The target is a DUF2314 domain-containing protein from Chryseobacterium.

Target sequence: MNKNILSLLSVLVFAFCTGQSNNVKEKKTEQEKYLENAIYQISSRDKGMIAAIETARKTFYKFENALKSGNPNFKNFGLKKAFKSDQGDEFLWISPVLYSKELNKYAGTVNSPPVYTKEVKHDEVVEIEKNEISDWIYFDNGILQGGYTIRILRDRMTKEERKEFDEKSGYKFE

Starting minibinder sequence: MDEDEREVALRRFIERIWDEAERVIEEGGLSEEEAQVLREIVFRILLKLLAEYRRSNGEPPERLSF

Backbone model:
Amino acid sequence: MNKNILSLLSVLVFAFCTGQSNNVKEKKTEQEKYLENAIYQISSRDKGMIAAIETARKTFYKFENALKSGNPNFKNFGLKKAFKSDQGDEFLWISPVLYSKELNKYAGTVNSPPVYTKEVKHDEVVEIEKNEISDWIYFDNGILQGGYTIRILRDRMTKEERKEFDEKSGYKFE
Amino acid sequence: MDEDEREVALRRFIERIWDEAERVIEEGGLSEEEAQVLREIVFRILLKLLAEYRRSNGEPPERLSF
Repeated sequence: MNKNILSLLSVLVFAFCTGQSNNVKEKKTEQEKYLENAIYQISSRDKGMIAAIETARKTFYKFENALKSGNPNFKNFGLKKAFKSDQGDEFLWISPVLYSKELNKYAGTVNSPPVYTKEVKHDEVVEIEKNEISDWIYFDNGILQGGYTIRILRDRMTKEERKEFDEKSGYKFE
Repeated sequence: MDEDEREVALRRFIERIWDEAERVIEEGGLSEEEAQVLREIVFRILLKLLAEYRRSNGEPPERLSF
């Protein structure tokens, strides 16, 4: 059982990169159906994805500093959080994100329609604890900061898939 | 005003609203518990307005940051 592939596809459901798969005419195999059904489940055997999430948590102070700086070059702050479902955890991006120092809280809105979880809806406001995040992003003059789970999935793509992903998402990594 | 400038201006506007709301709350002579309740209400209102703005204008959510 290779749940690493399943974890890879969960990030690609994020709004920027899902358009290509919607028009696939070919019949889905049992393996492809399994991948889709488990896309939002993170296996304890996916060491690469687990390490990426740990890195995101360890480096969260970079997100905090950037968000609180007020620097106009820093844009499009997002946090990734797991939500429970009948099919396992579904990871969704939360953006925009606000921080209140007086409340010591992060909160934001669910950035895309959930596929499986019933805990939240698209555009619903959610509060986020630091220990609940799975990833973070912002853009510094258009260059992606953080996104360790995105980077793991992108590293697992073929050269052709990566090129298409970068074009559809608009992400710049350098 | 282009989209990048509008996004920066919107973020700054939201931050000013929050700062002003905090000032008014502190001047209100409230207990700390009462002040925290009001902060929670204002925070949720600002998030809801921001979400409605994104939905109504069709702007990518990643361009609105706080």

Nothing here is measured: every structure and every effect on binding is a computed prediction.

Does Glu62→Pro, at a binder loop position resting against target Asn76, make predicted binding tighter or looser than in the starting design?

Neither; it is predicted to bind about as well, so the starting design remains the incumbent, the best so far. The binder shifts, with Pro62 meeting target Ser169 and making a backbone hydrogen bond to Tyr171, while binder Phe66 reaches target Ile39. These contacts bring no evident net gain.

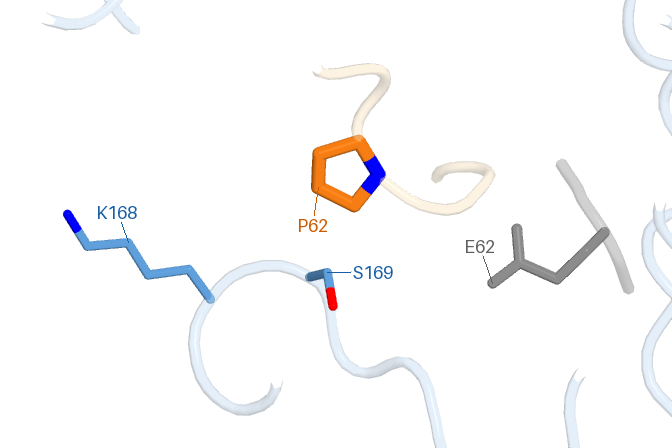
Glu62→Pro near target Lys168 and Ser169, with the old binder laid onto the new pose, the old side chain gray, the new one orange and target residues blue. Each close-up shows one of several predicted models, with close polar atoms joined by dashes; the discussion ignores those that don't recur across predictions.

Is Glu62→Thr, replacing that same neighbor of target Asn76, predicted to be better, worse or the same for binding?

The same. In a shifted pose, Thr62 lies against target Ile137 and hydrogen-bonds through its backbone to Asn111, and the backbone of binder Arg63 bonds to target Tyr171. The glutamate seems dispensable, though the incumbent keeps it.

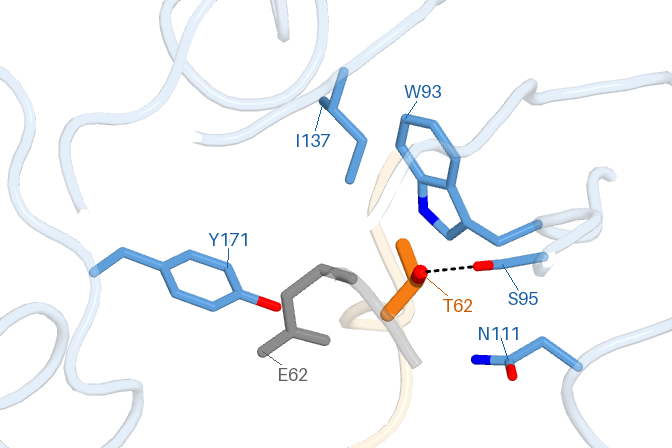
Glu62→Thr near target Asn111, Ile137 and Tyr171, with the old binder laid onto the new pose.

Binder Glu22 sits against the like-charged target Glu102, while binder Phe66 has no steady partner. Is predicted binding worse or better with Glu22→Lys/Phe66→Met?

Worse. The variant cannot be placed reliably on the target, so contacts offer no explanation. A lysine facing a glutamate looks attractive, but its effect cannot be separated from that of the methionine.

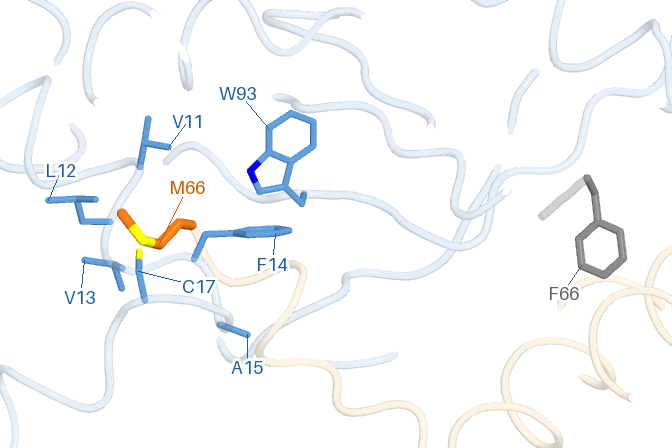
Phe66→Met near target Phe14, Cys17 and Trp93, with the variant laid onto the earlier pose.

On the binder's second helix, Arg39 leans on target Leu103 and Arg55 forms a salt bridge with target Asp123. Is predicted binding diminished in the Arg39→Gln/Arg55→Gln variant?

Yes, greatly, and no trustworthy pose emerges. Glutamine is shorter than arginine and uncharged, so losing the salt bridge is a plausible cause, although either replacement could be responsible.

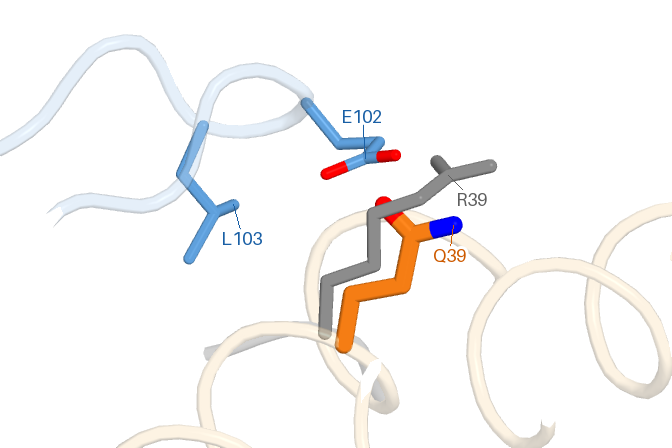
Arg39→Gln beside target Glu102 and Leu103, with the variant laid onto the earlier pose.

Binder Glu40 touches target Leu103 and pairs with Lys105, but lies near the target's negative Glu127; binder Arg44 grazes target Val125 and Glu127. Would Glu40→Gln/Arg44→Asn be expected to bind more tightly or more loosely than the incumbent?

Neither; it is expected to bind about as well. The pose moves, Gln40 hydrogen-bonds to target Lys105, and Asn44 just reaches target Val125. Removing the charge at position 40 may give up an attraction and a repulsion together.

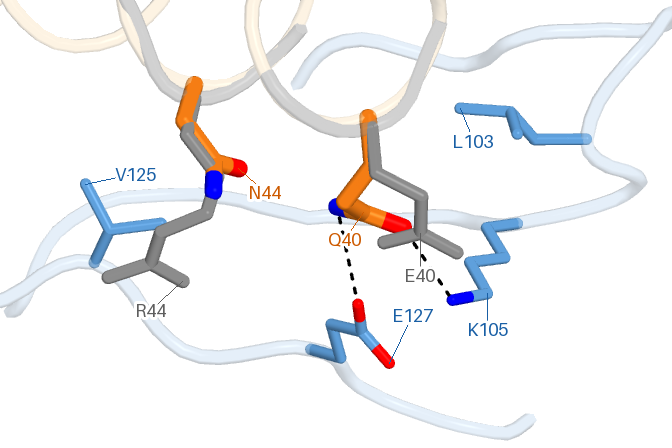
Glu40→Gln/Arg44→Asn with target Leu103, Lys105, Val125 and Glu127, the old binder laid onto the new pose.

In the binder's tail, Arg63 brushes target Asn76 and Phe66 holds no lasting contact. Is Arg63→Ser/Phe66→Arg predicted to be better, worse or the same?

The same. Neither new residue settles on the target, and binder Ala51 leaves target Thr109 as the pose changes. The tail appears to contribute little in this design.

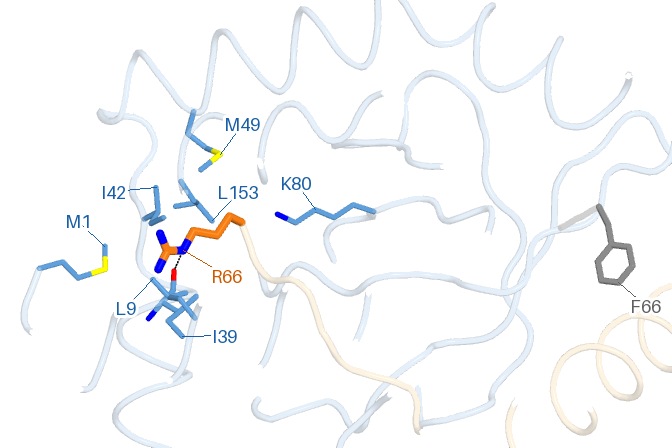
Phe66→Arg near target Ile39, Lys80 and Leu153, with the old binder laid onto the new pose.

Binder Trp18, on the first helix, covers target Ser100, Glu102 and Leu103 and hydrogen-bonds to Glu102; binder Arg39 also meets Leu103. Is predicted binding worse or better with Trp18→His/Arg39→Tyr?

Worse, and the binder's placement becomes uncertain. Disturbing two neighbors of target Leu103 at once may be costly. Both variants lacking Arg39 have fared poorly, which suggests it matters, but neither isolates it.

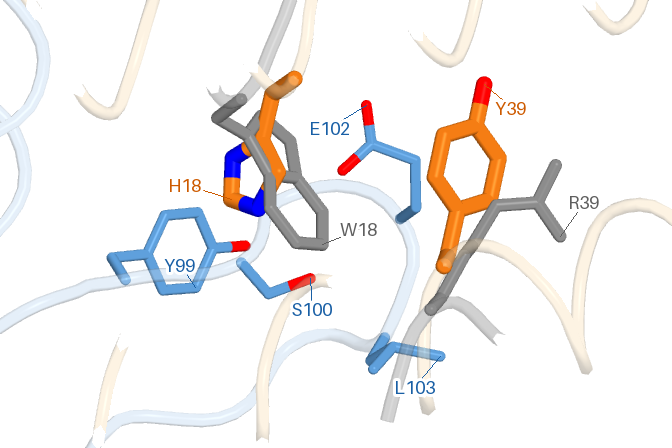
Trp18→His/Arg39→Tyr with target Tyr99, Ser100, Glu102 and Leu103.

Is predicted binding diminished by Trp18→Leu/Leu46→Val, which removes that tryptophan from target Ser100, Glu102 and Leu103 and shortens a binder leucine that skims target Leu98?

No, it is essentially undiminished. The binder repositions, leaving Leu18 without a steady partner and Val46 still at the edge of target Leu98. The tryptophan's contacts look substantial, yet they appear unnecessary.

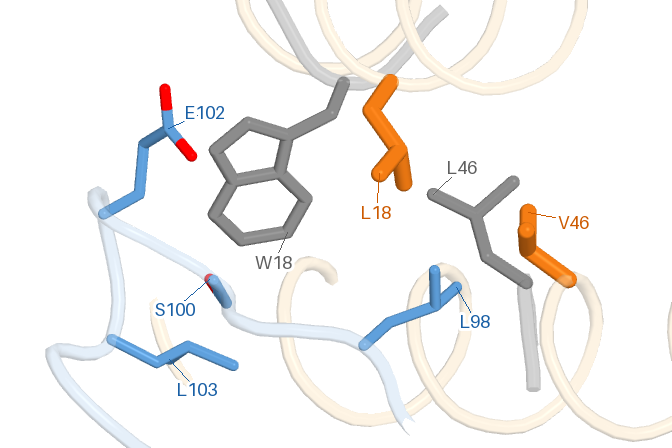
Trp18→Leu/Leu46→Val with target Leu98, Ser100, Glu102 and Leu103.

Binder Asp4, early in the first helix, forms a salt bridge with target Lys75. Does Asp4→Trp bind more tightly or more loosely in the prediction?

More loosely, unfortunately, and without a dependable pose. This replacement stands alone, so the loss belongs to position 4. A small acid probably suits the target lysine better than a bulky neutral ring does.

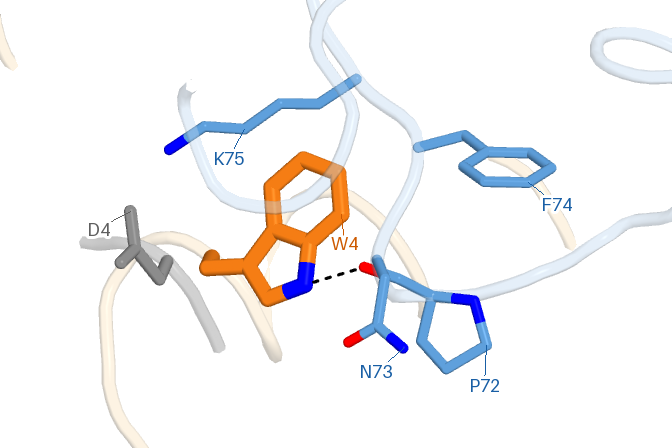
Asp4→Trp with target Pro72, Asn73, Phe74 and Lys75.

Binder Glu62 rests on target Asn76, which binder Arg63 also touches lightly. Is Glu62→Ser/Arg63→Ser better, worse or the same for predicted binding?

The same. After a shift in pose, Ser62 grazes target Asn111 and Ser63 has no stable contact. Position 62 again seems indifferent to its side chain.

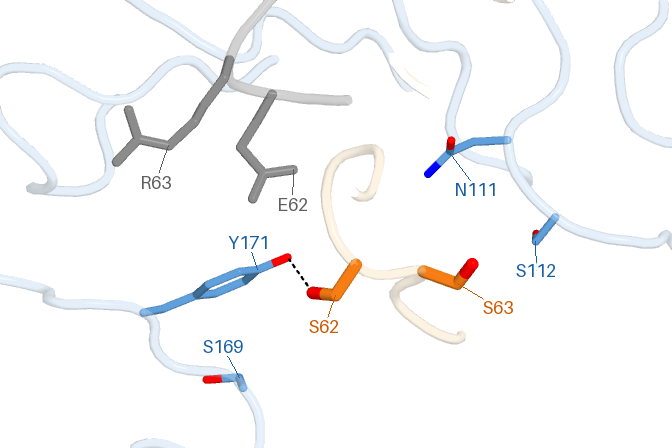
Glu62→Ser/Arg63→Ser near target Asn111, Ser112, Ser169 and Tyr171, with the old binder laid onto the new pose.

Is computed binding worse or better with Arg12→Asn, at a first-helix position that only brushes target Pro72?

Neither; it is about unchanged. Asn12 makes no lasting contact, and in the altered pose the backbone of binder Phe66 hydrogen-bonds to target Trp93. The arginine presumably has little to lose here, and the starting design is still the incumbent.

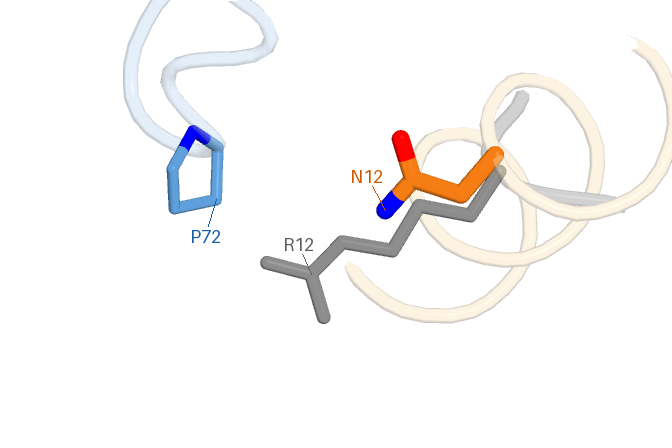
Arg12→Asn beside target Pro72.

Binder Trp18 lies over target Ser100, Glu102 and Leu103, and binder Glu40 sits by target Leu103, attracted to Lys105 and repelled by Glu127. Is predicted binding diminished in the Trp18→Met/Glu40→Thr variant?

No; it is greatly enhanced in the prediction, and this variant becomes the incumbent. The new residues make only glancing contacts, Met18 with target Tyr99 and Thr40 with target Leu103 and Glu127. The binder shifts, so that its Asp19 forms a salt bridge with target Lys101 while nearing the like-charged Glu102, and its Ala51 leaves target Thr109.

Less bulk and charge may let the helices seat better. However, earlier variants that remove the tryptophan or the acid bring no gain, so the particular residues or their combination seem to matter, and neither replacement can take the credit alone.

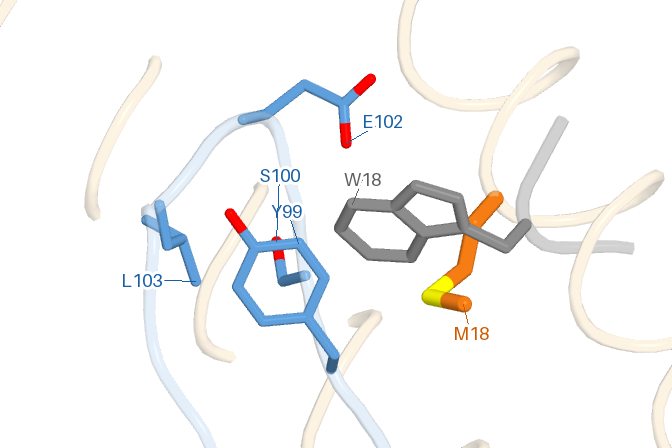
Trp18→Met with target Tyr99, Ser100, Glu102 and Leu103.

Binder Asp19 now pairs with target Lys101 close to Glu102, and binder Leu47 contacts target Pro96, Leu98, Ala107, Gly108, Thr109 and Val125. Is Asp19→Glu/Leu47→Val expected to bind more tightly or more loosely than the incumbent?

More tightly, by prediction, and both replacements are carried forward. Glu19 only just reaches target Lys101, while Val47 keeps target Leu98, Ala107, Gly108 and Val125. Binder Ile14, Phe43 and Ala51 gain contact with target Leu98, Lys105 and Thr109, respectively. The compact valine may let its neighbors approach this largely nonpolar surface, although the glutamate could also contribute.

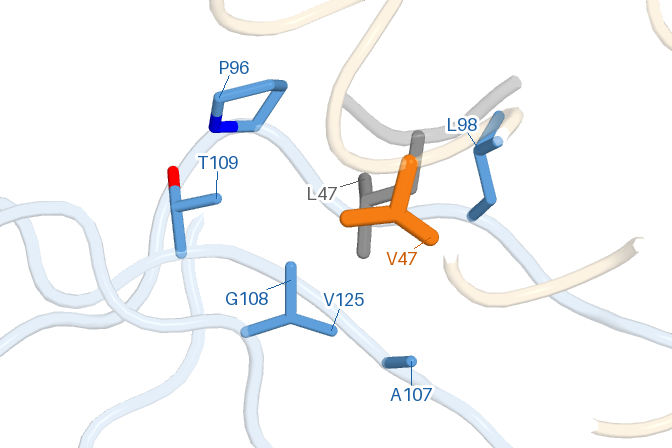
Leu47→Val with target Pro96, Leu98, Ala107, Gly108, Thr109 and Val125.

Binder Arg44 now lies against target Val125, hydrogen-bonds to its backbone and forms a salt bridge with Glu127; binder Pro61 has no regular partner. Is Arg44→Tyr/Pro61→Asn predicted to be better, worse or the same?

The same, so the incumbent stays. Tyr44 rests on both target residues and hydrogen-bonds to Glu127, perhaps making up for the salt bridge. Asn61 skims target Ser169 and Tyr171, and binder Leu64 meets target Trp93.

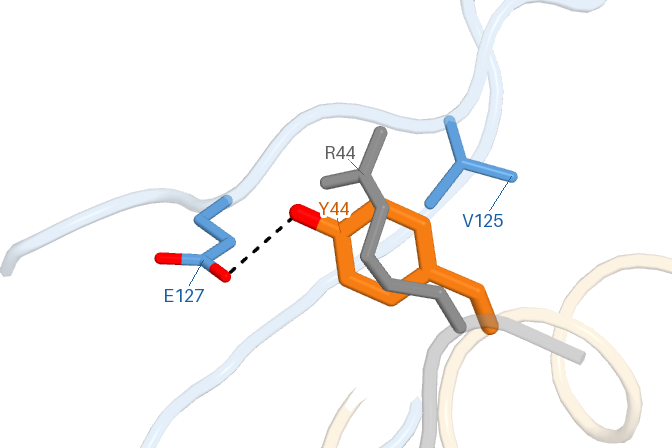
Arg44→Tyr with target Val125 and Glu127.

Is predicted binding worse or better with Ile14→Phe, where the binder's first helix sits against target Leu98?

Better, and the replacement joins the incumbent. Phe14 itself hardly touches Leu98, so its direct contact does not explain the gain. Binder Val8 now meets target Gly70, binder Arg11 meets target Leu98, and binder Arg12 moves its hydrogen bond from the backbone of target Gly70 to that of Ser69. Binder Phe43 loses target Lys105. The larger ring may act by adjusting how the first helix lies.

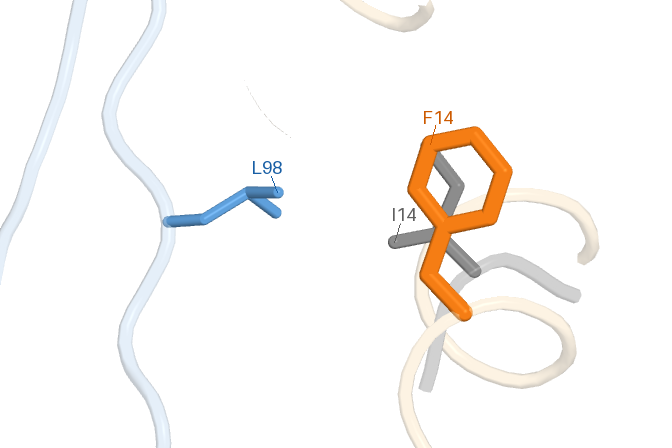
Ile14→Phe beside target Leu98.

Binder Glu59 has no steady contact, while binder Arg63 now rests on target Asn76 and Ile137 and hydrogen-bonds to Ser95 and the Asn76 backbone. Is predicted binding diminished with Glu59→Leu/Arg63→Trp?

No, it is about level, and the incumbent is retained. Leu59 finds no partner, Trp63 lies against target Phe139 and Tyr171, and binder Arg12 loses its bond to target Ser69. Aromatic packing may compensate for the lost polar contacts.

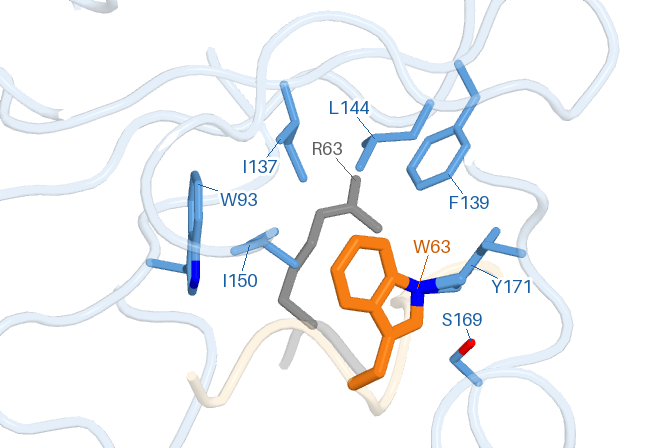
Arg63→Trp near target Trp93, Ile137, Phe139 and Tyr171.

Binder Arg54 lies against target Pro96 and hydrogen-bonds to target Asn76 and Ser95. Is Arg54→Tyr modelled as binding more tightly or more loosely?

Neither; it is modelled as binding about as well and is not kept. Tyr54 retains the proline contact without the hydrogen bonds. Binder Phe14 closes on target Leu98, and binder Arg12 lets go of target Ser69. Covering Pro96 may matter more here than hydrogen bonding.

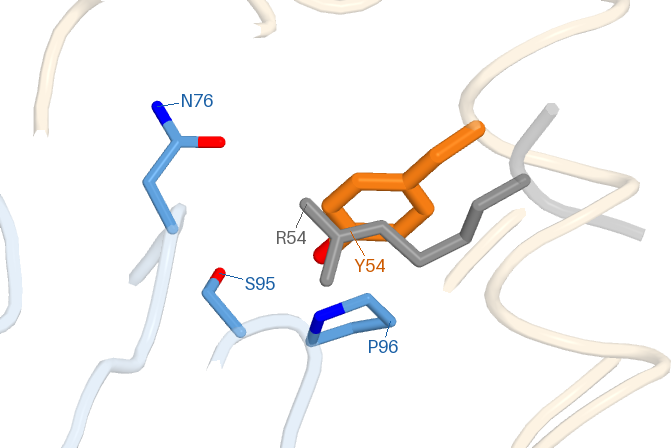
Arg54→Tyr with target Asn76, Ser95 and Pro96.

Binder Leu50 contacts target Pro96 and Leu98, and binder Arg54 covers the same proline while bonding to target Asn76 and Ser95. Is Leu50→Val/Arg54→Thr better, worse or the same for predicted binding?

Worse. Val50 keeps only target Leu98, and Thr54 scarcely reaches Pro96. As the pose shifts, binder Glu7 gains target Lys75 and Asn76, but binder Val8, Arg11 and Arg12 lose their links to target Gly70, Val97 and Ser69, respectively. Since tyrosine at 54 gives up the arginine's hydrogen bonds without evident cost, uncovering Pro96 is the likelier cause, though the two replacements cannot be separated.

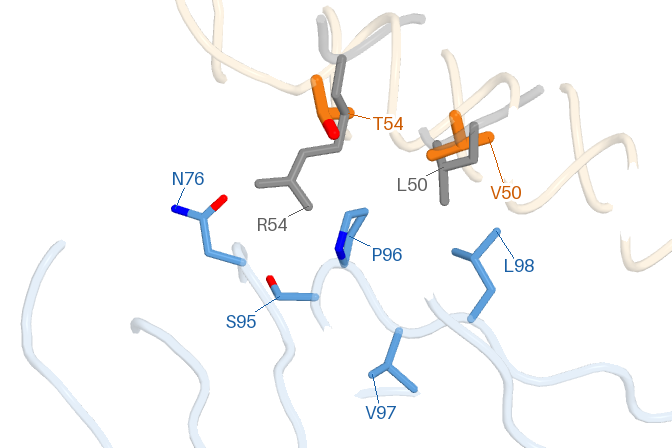
Leu50→Val/Arg54→Thr with target Asn76, Ser95, Pro96, Val97 and Leu98.

Which design comes out best overall?

It is the one carrying Ile14→Phe/Trp18→Met/Asp19→Glu/Glu40→Thr/Leu47→Val. It is predicted to bind far better than the starting design, and its interface is modelled with confidence.

Final sequence: MDEDEREVALRRFFERIMEEAERVIEEGGLSEEEAQVLRTIVFRILVKLLAEYRRSNGEPPERLSF

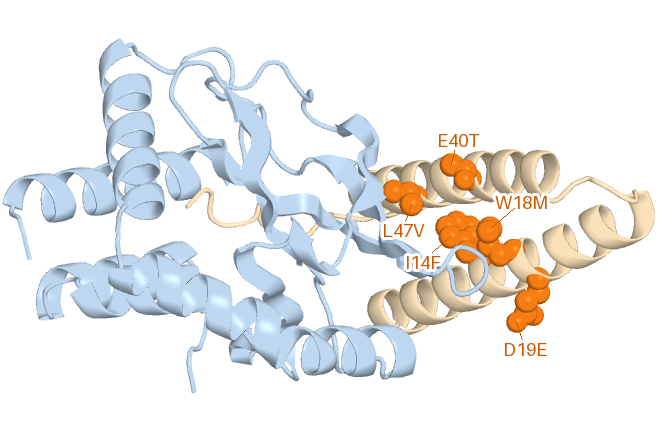
The whole final complex, with the target pale blue, the binder pale orange and the side chains that differ from the start as orange spheres.

What does this target want from a binder?

The predictions favor a nonpolar helix face over target Pro96, Leu98, Ala107, Gly108 and Val125. The binder supplies it with aromatic Phe43, compact Val47, Leu50 and small Ala51, along with a side chain at 54 long enough to cover the proline, whether arginine or tyrosine.

Around that patch, they favor complementary charges. In the final model, binder Asp4 pairs with target Lys75, binder Glu19 with target Lys101, and binder Arg55 with target Asp123. Binder Arg44 pairs with target Glu127, though tyrosine appears tolerated there, and binder Arg39 rests on target Leu103. Phenylalanine at binder position 14 is favored, as is methionine at 18 together with threonine at 40, apparently for how they seat the helices. The binder's Leu64 and Phe66 end up hydrogen-bonded through their backbones to target Trp93 and lying against target Phe165, but none of the tail replacements tried brings a gain.

The predictions argue against putting a bulky neutral residue in place of binder Asp4, neutralizing Arg39 and Arg55 together, or shortening Leu50 and Arg54 together. They also disfavor Trp18→His/Arg39→Tyr and Glu22→Lys/Phe66→Met. Overall they favor the fit of the whole binder over extra contacts at one position: in each improved variant, the new side chains touch the target less than the old ones, while other binder residues gain contacts.